Researcher: The target is a CopY family transcriptional regulator: MPTSATEATPAQTPPRHGYMTDKDRYLDRLKRIEGQVRGVHRMVADEQYCIDILTQVSALTRALQAVALGLLDDHLKHCVLEAAHAGGDDADAKIKEATDAINRLVRS

The starting nanobody is: QVQLQESGGGLVQAGGSLRLSCVASGRISGIYLTVWFRQAPGKERKFVAAITILSTFAAESVKGRFTISRDNAKNTVHLQMNSLKPEDTAVYYCHSWTLETNRHYWGKGTQVTVSS

Co-folded model of the target and the binder:
């Protein structure tokens, strides 16, 4: 069955200032993970030994968990920097507001 | 119950070093953020340094002189303070956040006094 063709053109106009963004780093990691998923799909299709497949699934799981931890860490850094700019007693309140929001999202 | 306790403060001459510790007692796992603040008499509390899951960072005024680190086995965060200056004189507080319980913990502070 032929793949569905879309006539969409990329609408990206990213003026890069000579550095890789955090977004680009995450996209590169996710692209690698996509390749790992395709590899596992191929191993199953080829009826490879299940222990070998499970090993690759474990590696894939750890790769995705590393992305999740990086995202969480980026949010924590952002929260702390905002609190540092607030200064004084407001810093504690800013940290609490941000961590409450993170906890709510993770537990939802 | 979980408590934070700072230690390692004291009186030191300018140019000297101190190592502060922030120890969490009780059953704690999942400390995802620890921040050191300091407060000099009559001044606002200021950010000093933080350690997150993957990263550390410090205020510009202490960068290169202070290093933050963590020993997860002992639930302890350290602040190594080198090349101390009189303007570093303050009460130092640690603040930790646990994702698992969404709890914030504060220590009572430890005094650091840097003499000329």
């Amino acid at each position: 069955m032929p793949t569905s063709a879309t006539e969409a053109t990329p609408a990206q106009t990213p003026p890069r200032h000579g550095y890789m963004t955090d977004k680009d780093r995450y996209l590169d990691r996710l692209k690698r993970i996509e390749g790992q998923v395709r590899g596992v799909h191929r191993m199953v299709a080829d009826e490879q030994y299940c222990i070998d497949i499970l090993t690759q699934v474990s590696a894939l799981t750890r790769a995705l968990q590393a992305v999740a931890l990086g995202l969480l860490d980026d949010h924590l850094k952002h929260c702390v920097l905002e609190a540092a700019h607030a200064g004084g007693d407001d810093a504690d309140a800013k940290i609490k507001e941000a961590t409450d929001a993170i906890n709510r999202l993770v537990r939802s | 119950q979980v408590q934070l306790q700072e230690s390692g403060g004291g009186l030191v001459q300018a140019g000297g070093s101190l190592r502060l510790s922030c120890v969490a007692s009780g059953r704690i796992s999942g400390i995802y953020l620890t921040v050191w603040f300091r407060q000099a008499p009559g001044k606002e509390r200021k950010f000093v340094a933080a350690i997150t899951i993957l990263s550390t960072f410090a205020a510009e005024s202490v960068k290169g002189r202070f290093t933050i680190s963590r020993d997860n086995a002992k639930n302890t965060v350290h602040l190594q303070m080198n090349s101390l200056k009189p303007e570093d004189t303050a009460v130092y507080y640690c603040h930790s956040w646990t994702l698992e319980t969404n709890r914030h913990y504060w220590g009572k502070g430890t005094q650091v006094t840097v003499s000329s």

Where does it sit?

Modeller: On a mostly helical surface, roughly target Leu69 to Arg107. The binder's CDR2 lies by target Asp73 and Leu76, its CDR3 by target Thr99 and Asn103, and framework residues also make contact. Numbering is sequential along each chain, not an antibody scheme. None of these binders has been made or tested; structures and outcomes alike are predictions.

Researcher: Each round is compared with the best design so far, the reference. Characterise the outcome of V35F.

Modeller: Improved binding is predicted. In CDR1, Val35 only grazes target Val80 and Ile95. Phenylalanine rests against both and reaches Ala83, probably filling a hydrophobic gap. This becomes the reference.

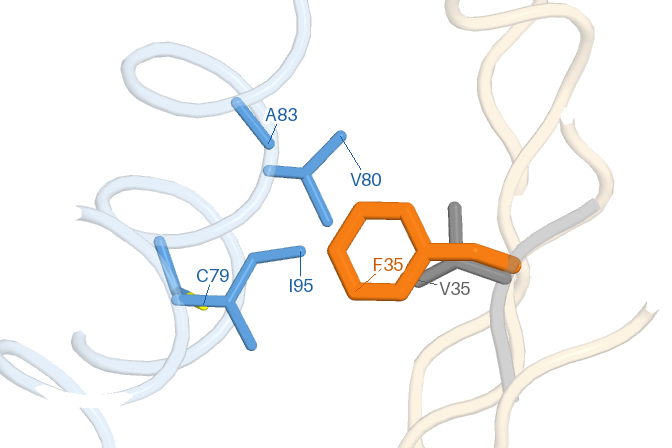
V35F by target Val80, Ala83 and Ile95, with the old side chain gray, the new orange and target residues blue. Dashes in these pictures mark polar contacts in a single prediction; the text counts only contacts that most of the models share.

Researcher: How would A50Y change the interaction?

Modeller: It would weaken it greatly, as modelled. In CDR2, Ala50 touches target Val80; tyrosine meets Lys77 instead, and binder Phe35 loses target Ala83. The ring may be too bulky, so alanine stays.

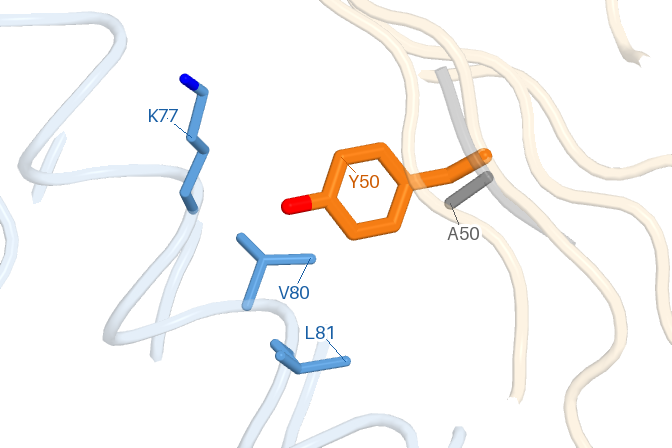
A50Y by target Lys77, Val80 and Leu81.

Researcher: What is the expected effect of T52Y/N102Y?

Modeller: It is expected to diminish binding sharply. In the reference, CDR2 Thr52 hydrogen-bonds to target Asp73, and CDR3 Asn102 to target Asp100. The variant cannot be placed reliably, so its contacts offer no explanation. Neither substitution is kept.

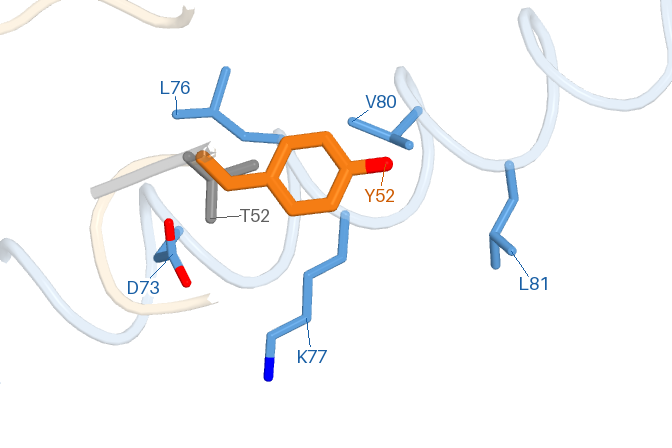
T52Y laid onto the earlier pose, by target Asp73, Leu76 and Lys77.

Researcher: Is the binder worse after L54W?

Modeller: No, it is predicted to bind about the same. The CDR2 tryptophan keeps the backbone hydrogen bond to target Asp73 and adds contact with Leu69 and Gly70, without evident benefit. Binder Leu54 stays.

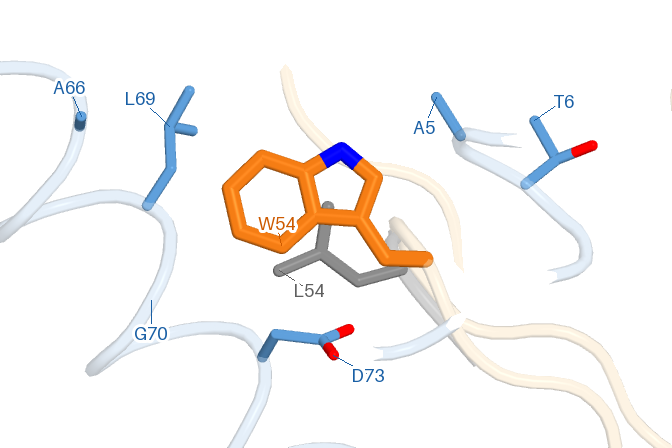
L54W by target Leu69, Gly70 and Asp73, with the old binder laid onto the new pose.

Researcher: Would Y32V/S55Q bind more weakly or more strongly?

Modeller: More strongly, by prediction. CDR1 position 32 trades target Leu72 for Leu76. In CDR2, Ser55 hardly reaches target Asp73 in the reference, whereas the longer glutamine hydrogen-bonds to it. Either substitution could be responsible, and both carry forward.

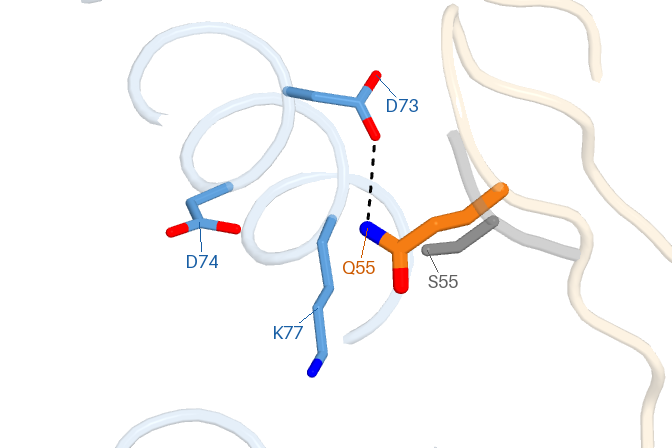
S55Q by target Asp73, Asp74 and Lys77.

Researcher: Does L54E/L99Y enhance binding?

Modeller: No, it reduces predicted binding. Binder Glu54 loses target Leu69 and puts a negative charge beside Asp73, which probably repels it. In CDR3, Tyr99 keeps target Val106 but loses Leu72 and the backbone hydrogen bond to Asn103. The pair is dropped.

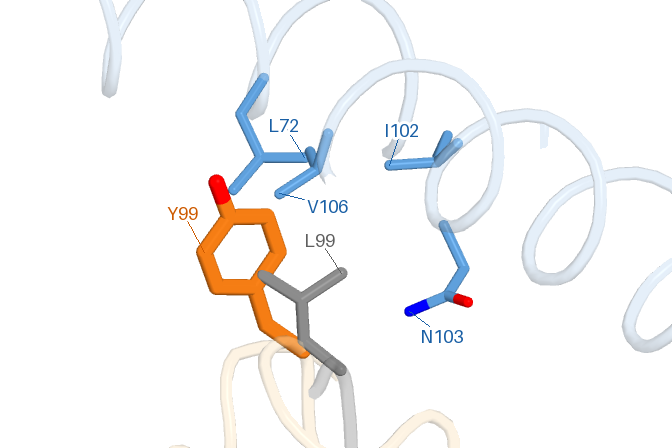
L99Y by target Leu72, Asn103 and Val106.

Researcher: Characterise the outcome of W97Y/N102L.

Modeller: Improved binding, as computed. In CDR3, Tyr97 gives up target Leu76, keeps Thr99 and Ile102, and hydrogen-bonds to Asn103. Binder Leu102 exchanges a hydrogen bond to target Asp100 for a backbone one to Asn103, and lies against Val106 and Arg107, whose nonpolar parts may suit leucine. The credit cannot be divided, and both join the reference.

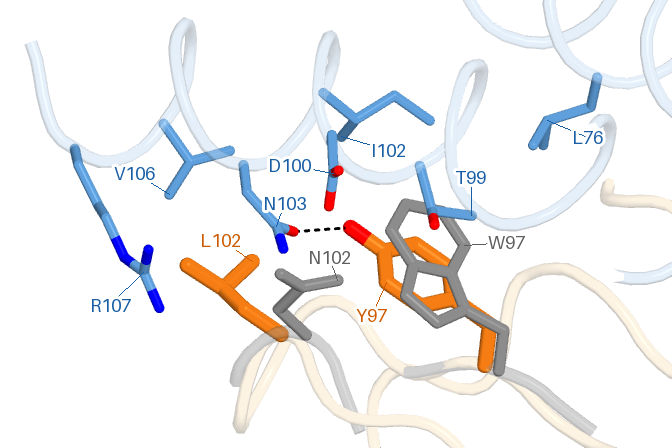
W97Y/N102L by target Thr99, Ile102, Asn103, Val106 and Arg107.

Researcher: How would T52Y alone change the interaction?

Modeller: It is predicted to weaken it greatly. Tyrosine spreads over target Asp73, Leu76, Lys77 and Val80 but forfeits threonine's hydrogen bond to Asp73. Broader contact apparently cannot replace that compact polar fit, so threonine remains.

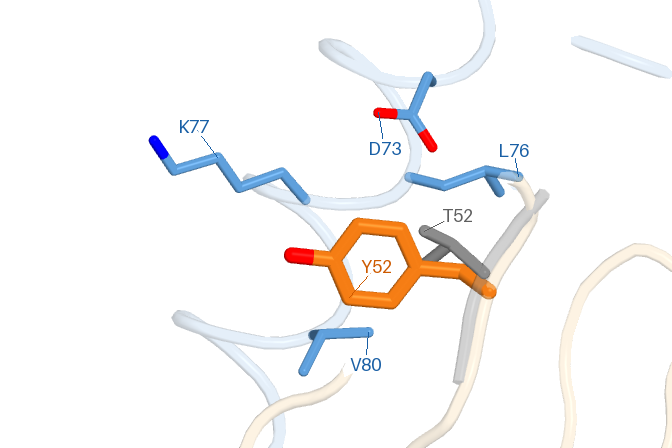
T52Y by target Asp73, Leu76, Lys77 and Val80.

Researcher: What should the reversion F35V do?

Modeller: It is expected to diminish binding substantially. Valine loses target Val80 and Ala83 and only skims Ile95, supporting the idea that the ring fills a gap. The reference keeps Phe35.

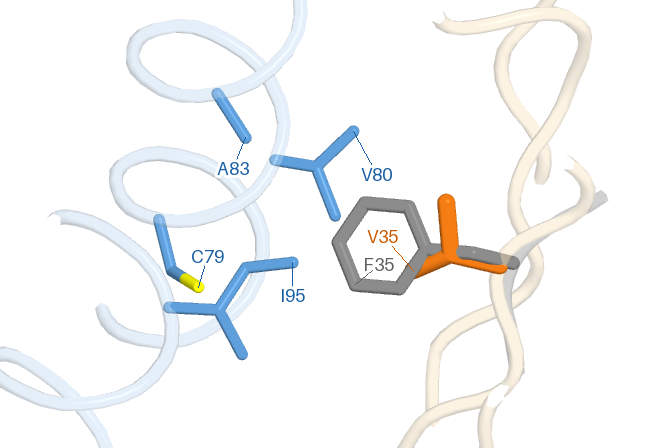
F35V by target Val80, Ala83 and Ile95.

Researcher: Is the binder worse after T52R/F57Y?

Modeller: Yes, predicted binding is far worse. Binder Arg52 forms a salt bridge with target Asp73, but binder Gln55 loses its hydrogen bond there. In CDR2, Tyr57 keeps target Val80 and swaps Lys77 for Leu81. Arginine may crowd the loop, though its effect is not isolated. Both are discarded.

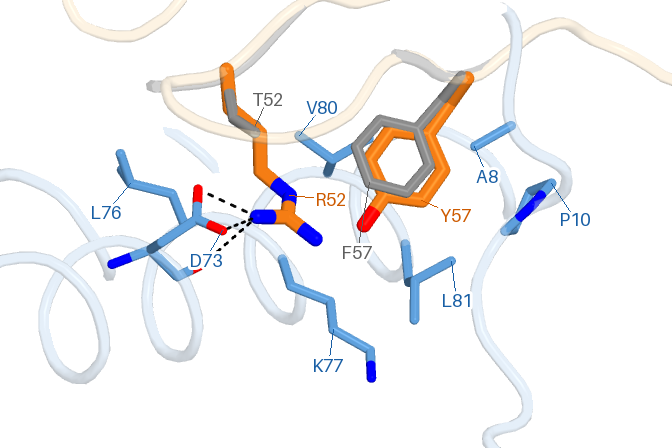
T52R/F57Y by target Asp73, Lys77, Val80 and Leu81, with the old binder laid onto the new pose.

Researcher: Would L33A/F35V be weaker or stronger than the reference?

Modeller: Much weaker, as modelled. Both shrink CDR1 side chains that touch the target: Leu33 at target Leu76, and Phe35 at its hydrophobic patch. With no dependable pose, the new contacts are unknown. F35V is already costly alone, so the role of L33A stays open. The reference stands.

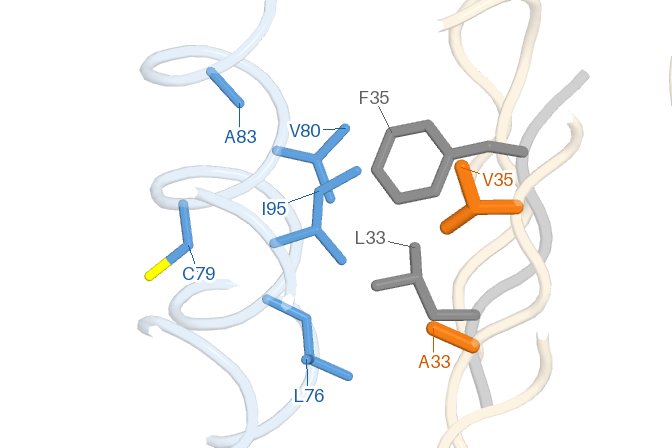
L33A/F35V by target Leu76, Val80, Ala83 and Ile95.

Researcher: Does I53R enhance binding?

Modeller: No, computed binding falls. This CDR2 position retains its backbone hydrogen bond to target Asp73 but loses Leu69, Leu72 and Leu76. Those leucines probably favor a nonpolar partner, and isoleucine is retained.

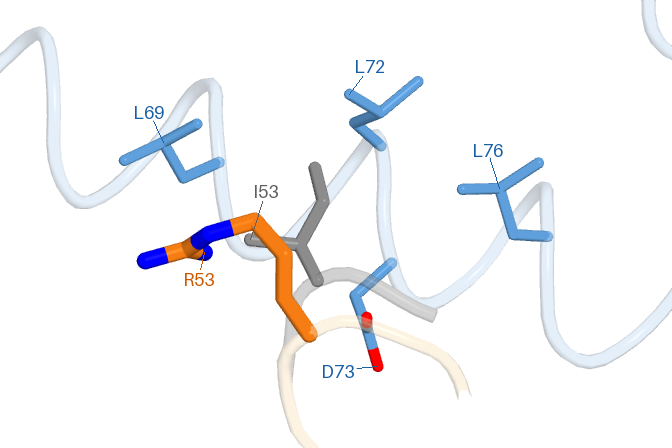
I53R by target Leu69, Leu72, Asp73 and Leu76.

Researcher: Characterise the outcome of F35I/L102I.

Modeller: Severely impaired binding is predicted. The pose shifts, binder Ile35 holds only target Ile95, and binder Ile102 loses target Val106 and the backbone hydrogen bond to Asn103. Isoleucine branches close to the backbone, which may fit poorly at either site. Neither is adopted.

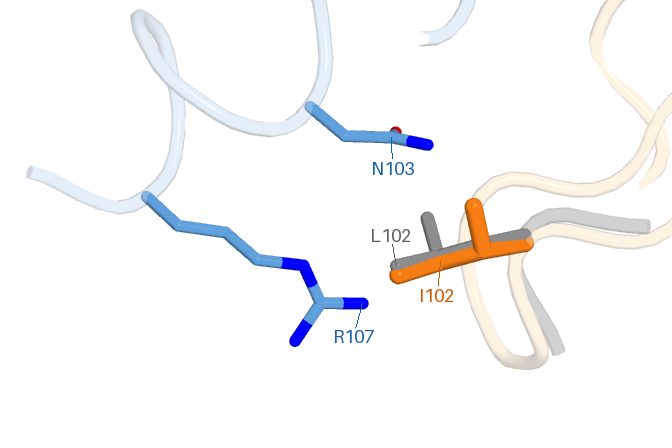
L102I by target Asn103 and Arg107, with the old binder laid onto the new pose.

Researcher: How would F35M change the interaction?

Modeller: It would weaken it greatly, by prediction. Methionine still meets target Val80 and Ile95 but misses Ala83. Being hydrophobic seems insufficient without the ring's breadth and rigidity, so phenylalanine stays.

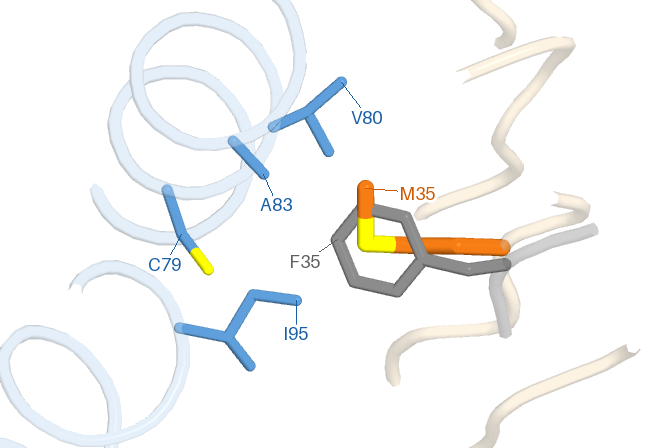
F35M by target Val80, Ala83 and Ile95.

Researcher: What is the expected effect of F35Y/T52M?

Modeller: A large loss of binding is expected. Binder Tyr35 loses target Val80 and Ala83, perhaps because its hydroxyl suits that nonpolar patch poorly. Binder Met52 touches target Leu76 and Lys77 but lacks the hydrogen bond to Asp73. Either could account for the loss, and neither carries forward.

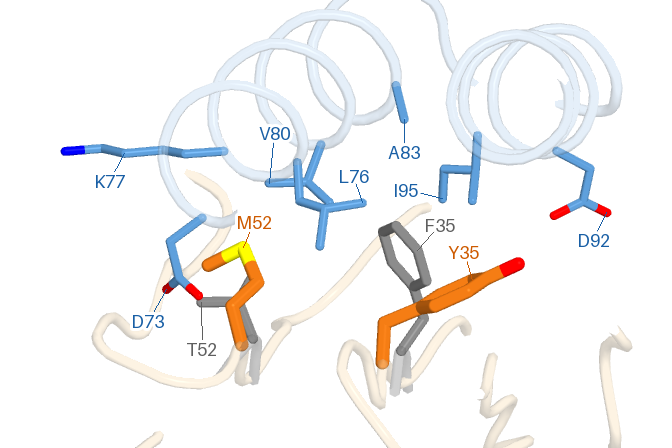
F35Y/T52M by target Asp73, Leu76, Val80 and Ile95.

Researcher: Is the binder worse after T52K?

Modeller: Yes, it is modelled to bind far worse. Lysine gains a salt bridge with target Asp73, yet binder Ile53 and Gln55 both lose their hydrogen bonds to that residue. A longer side chain seems to disturb the network even when its charge is complementary. Threonine stays.

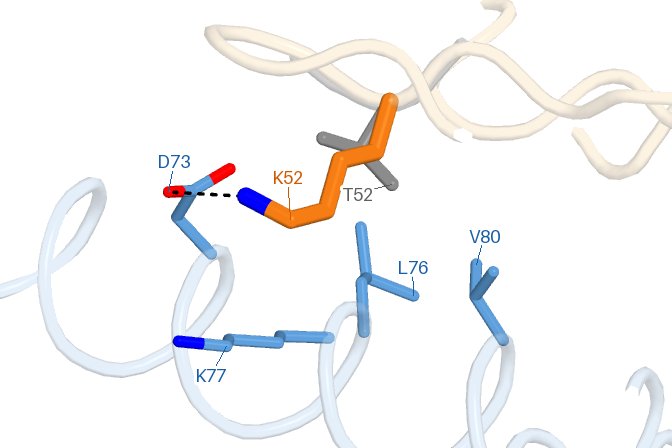
T52K by target Asp73, Leu76 and Lys77.

Researcher: Would Q55S/L102N bind more weakly or more strongly?

Modeller: Far more weakly, according to the prediction. Binder Ser55 loses the hydrogen bond to target Asp73. Binder Asn102 regains target Asp100 but gives up Val106, Arg107 and the backbone bond to Asn103, while binder Tyr97 also loses its bond to Asn103. The two reversions cannot be judged separately, and the reference is unchanged.

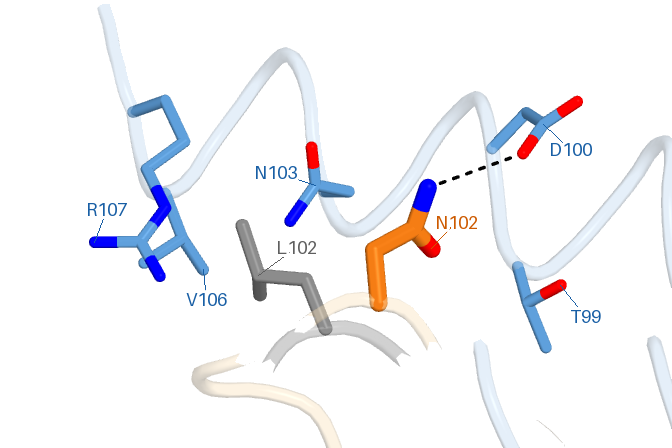
L102N by target Asp100, Asn103, Val106 and Arg107.

Researcher: Which design is best overall?

Modeller: The one carrying Y32V/V35F/S55Q/W97Y/N102L, predicted to bind far better than the start: QVQLQESGGGLVQAGGSLRLSCVASGRISGIVLTFWFRQAPGKERKFVAAITILQTFAAESVKGRFTISRDNAKNTVHLQMNSLKPEDTAVYYCHSYTLETLRHYWGKGTQVTVSS

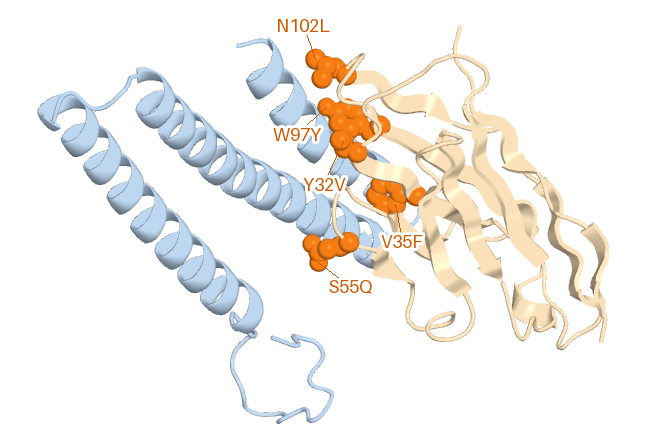
The final complex, with the target pale blue, the binder pale orange and side chains that differ from the start as orange spheres.

Researcher: What does this target want from a binder?

Modeller: The predictions most clearly favor phenylalanine at binder position 35, spanning target Val80, Ala83 and Ile95, and a small hydrogen-bonding threonine at 52, facing target Asp73. They also favor a small residue at 50 and a hydrophobic one at 53, against the target's leucines.

With support only from paired substitutions, they favor binder Val32 against target Leu76, binder Gln55 and Tyr97 hydrogen-bonding to target Asp73 and Asn103 respectively, and binder Leu102 against target Val106 and Arg107. Framework Phe37, Arg45 and Phe47 also line the interface but are never varied.

They disfavor smaller or flexible replacements at binder position 35, bulk at 50 or 52, arginine at 53, and possibly negative charge at 54. Extra contact or a new salt bridge is not predicted to compensate for disturbing the hydrogen bonds around target Asp73.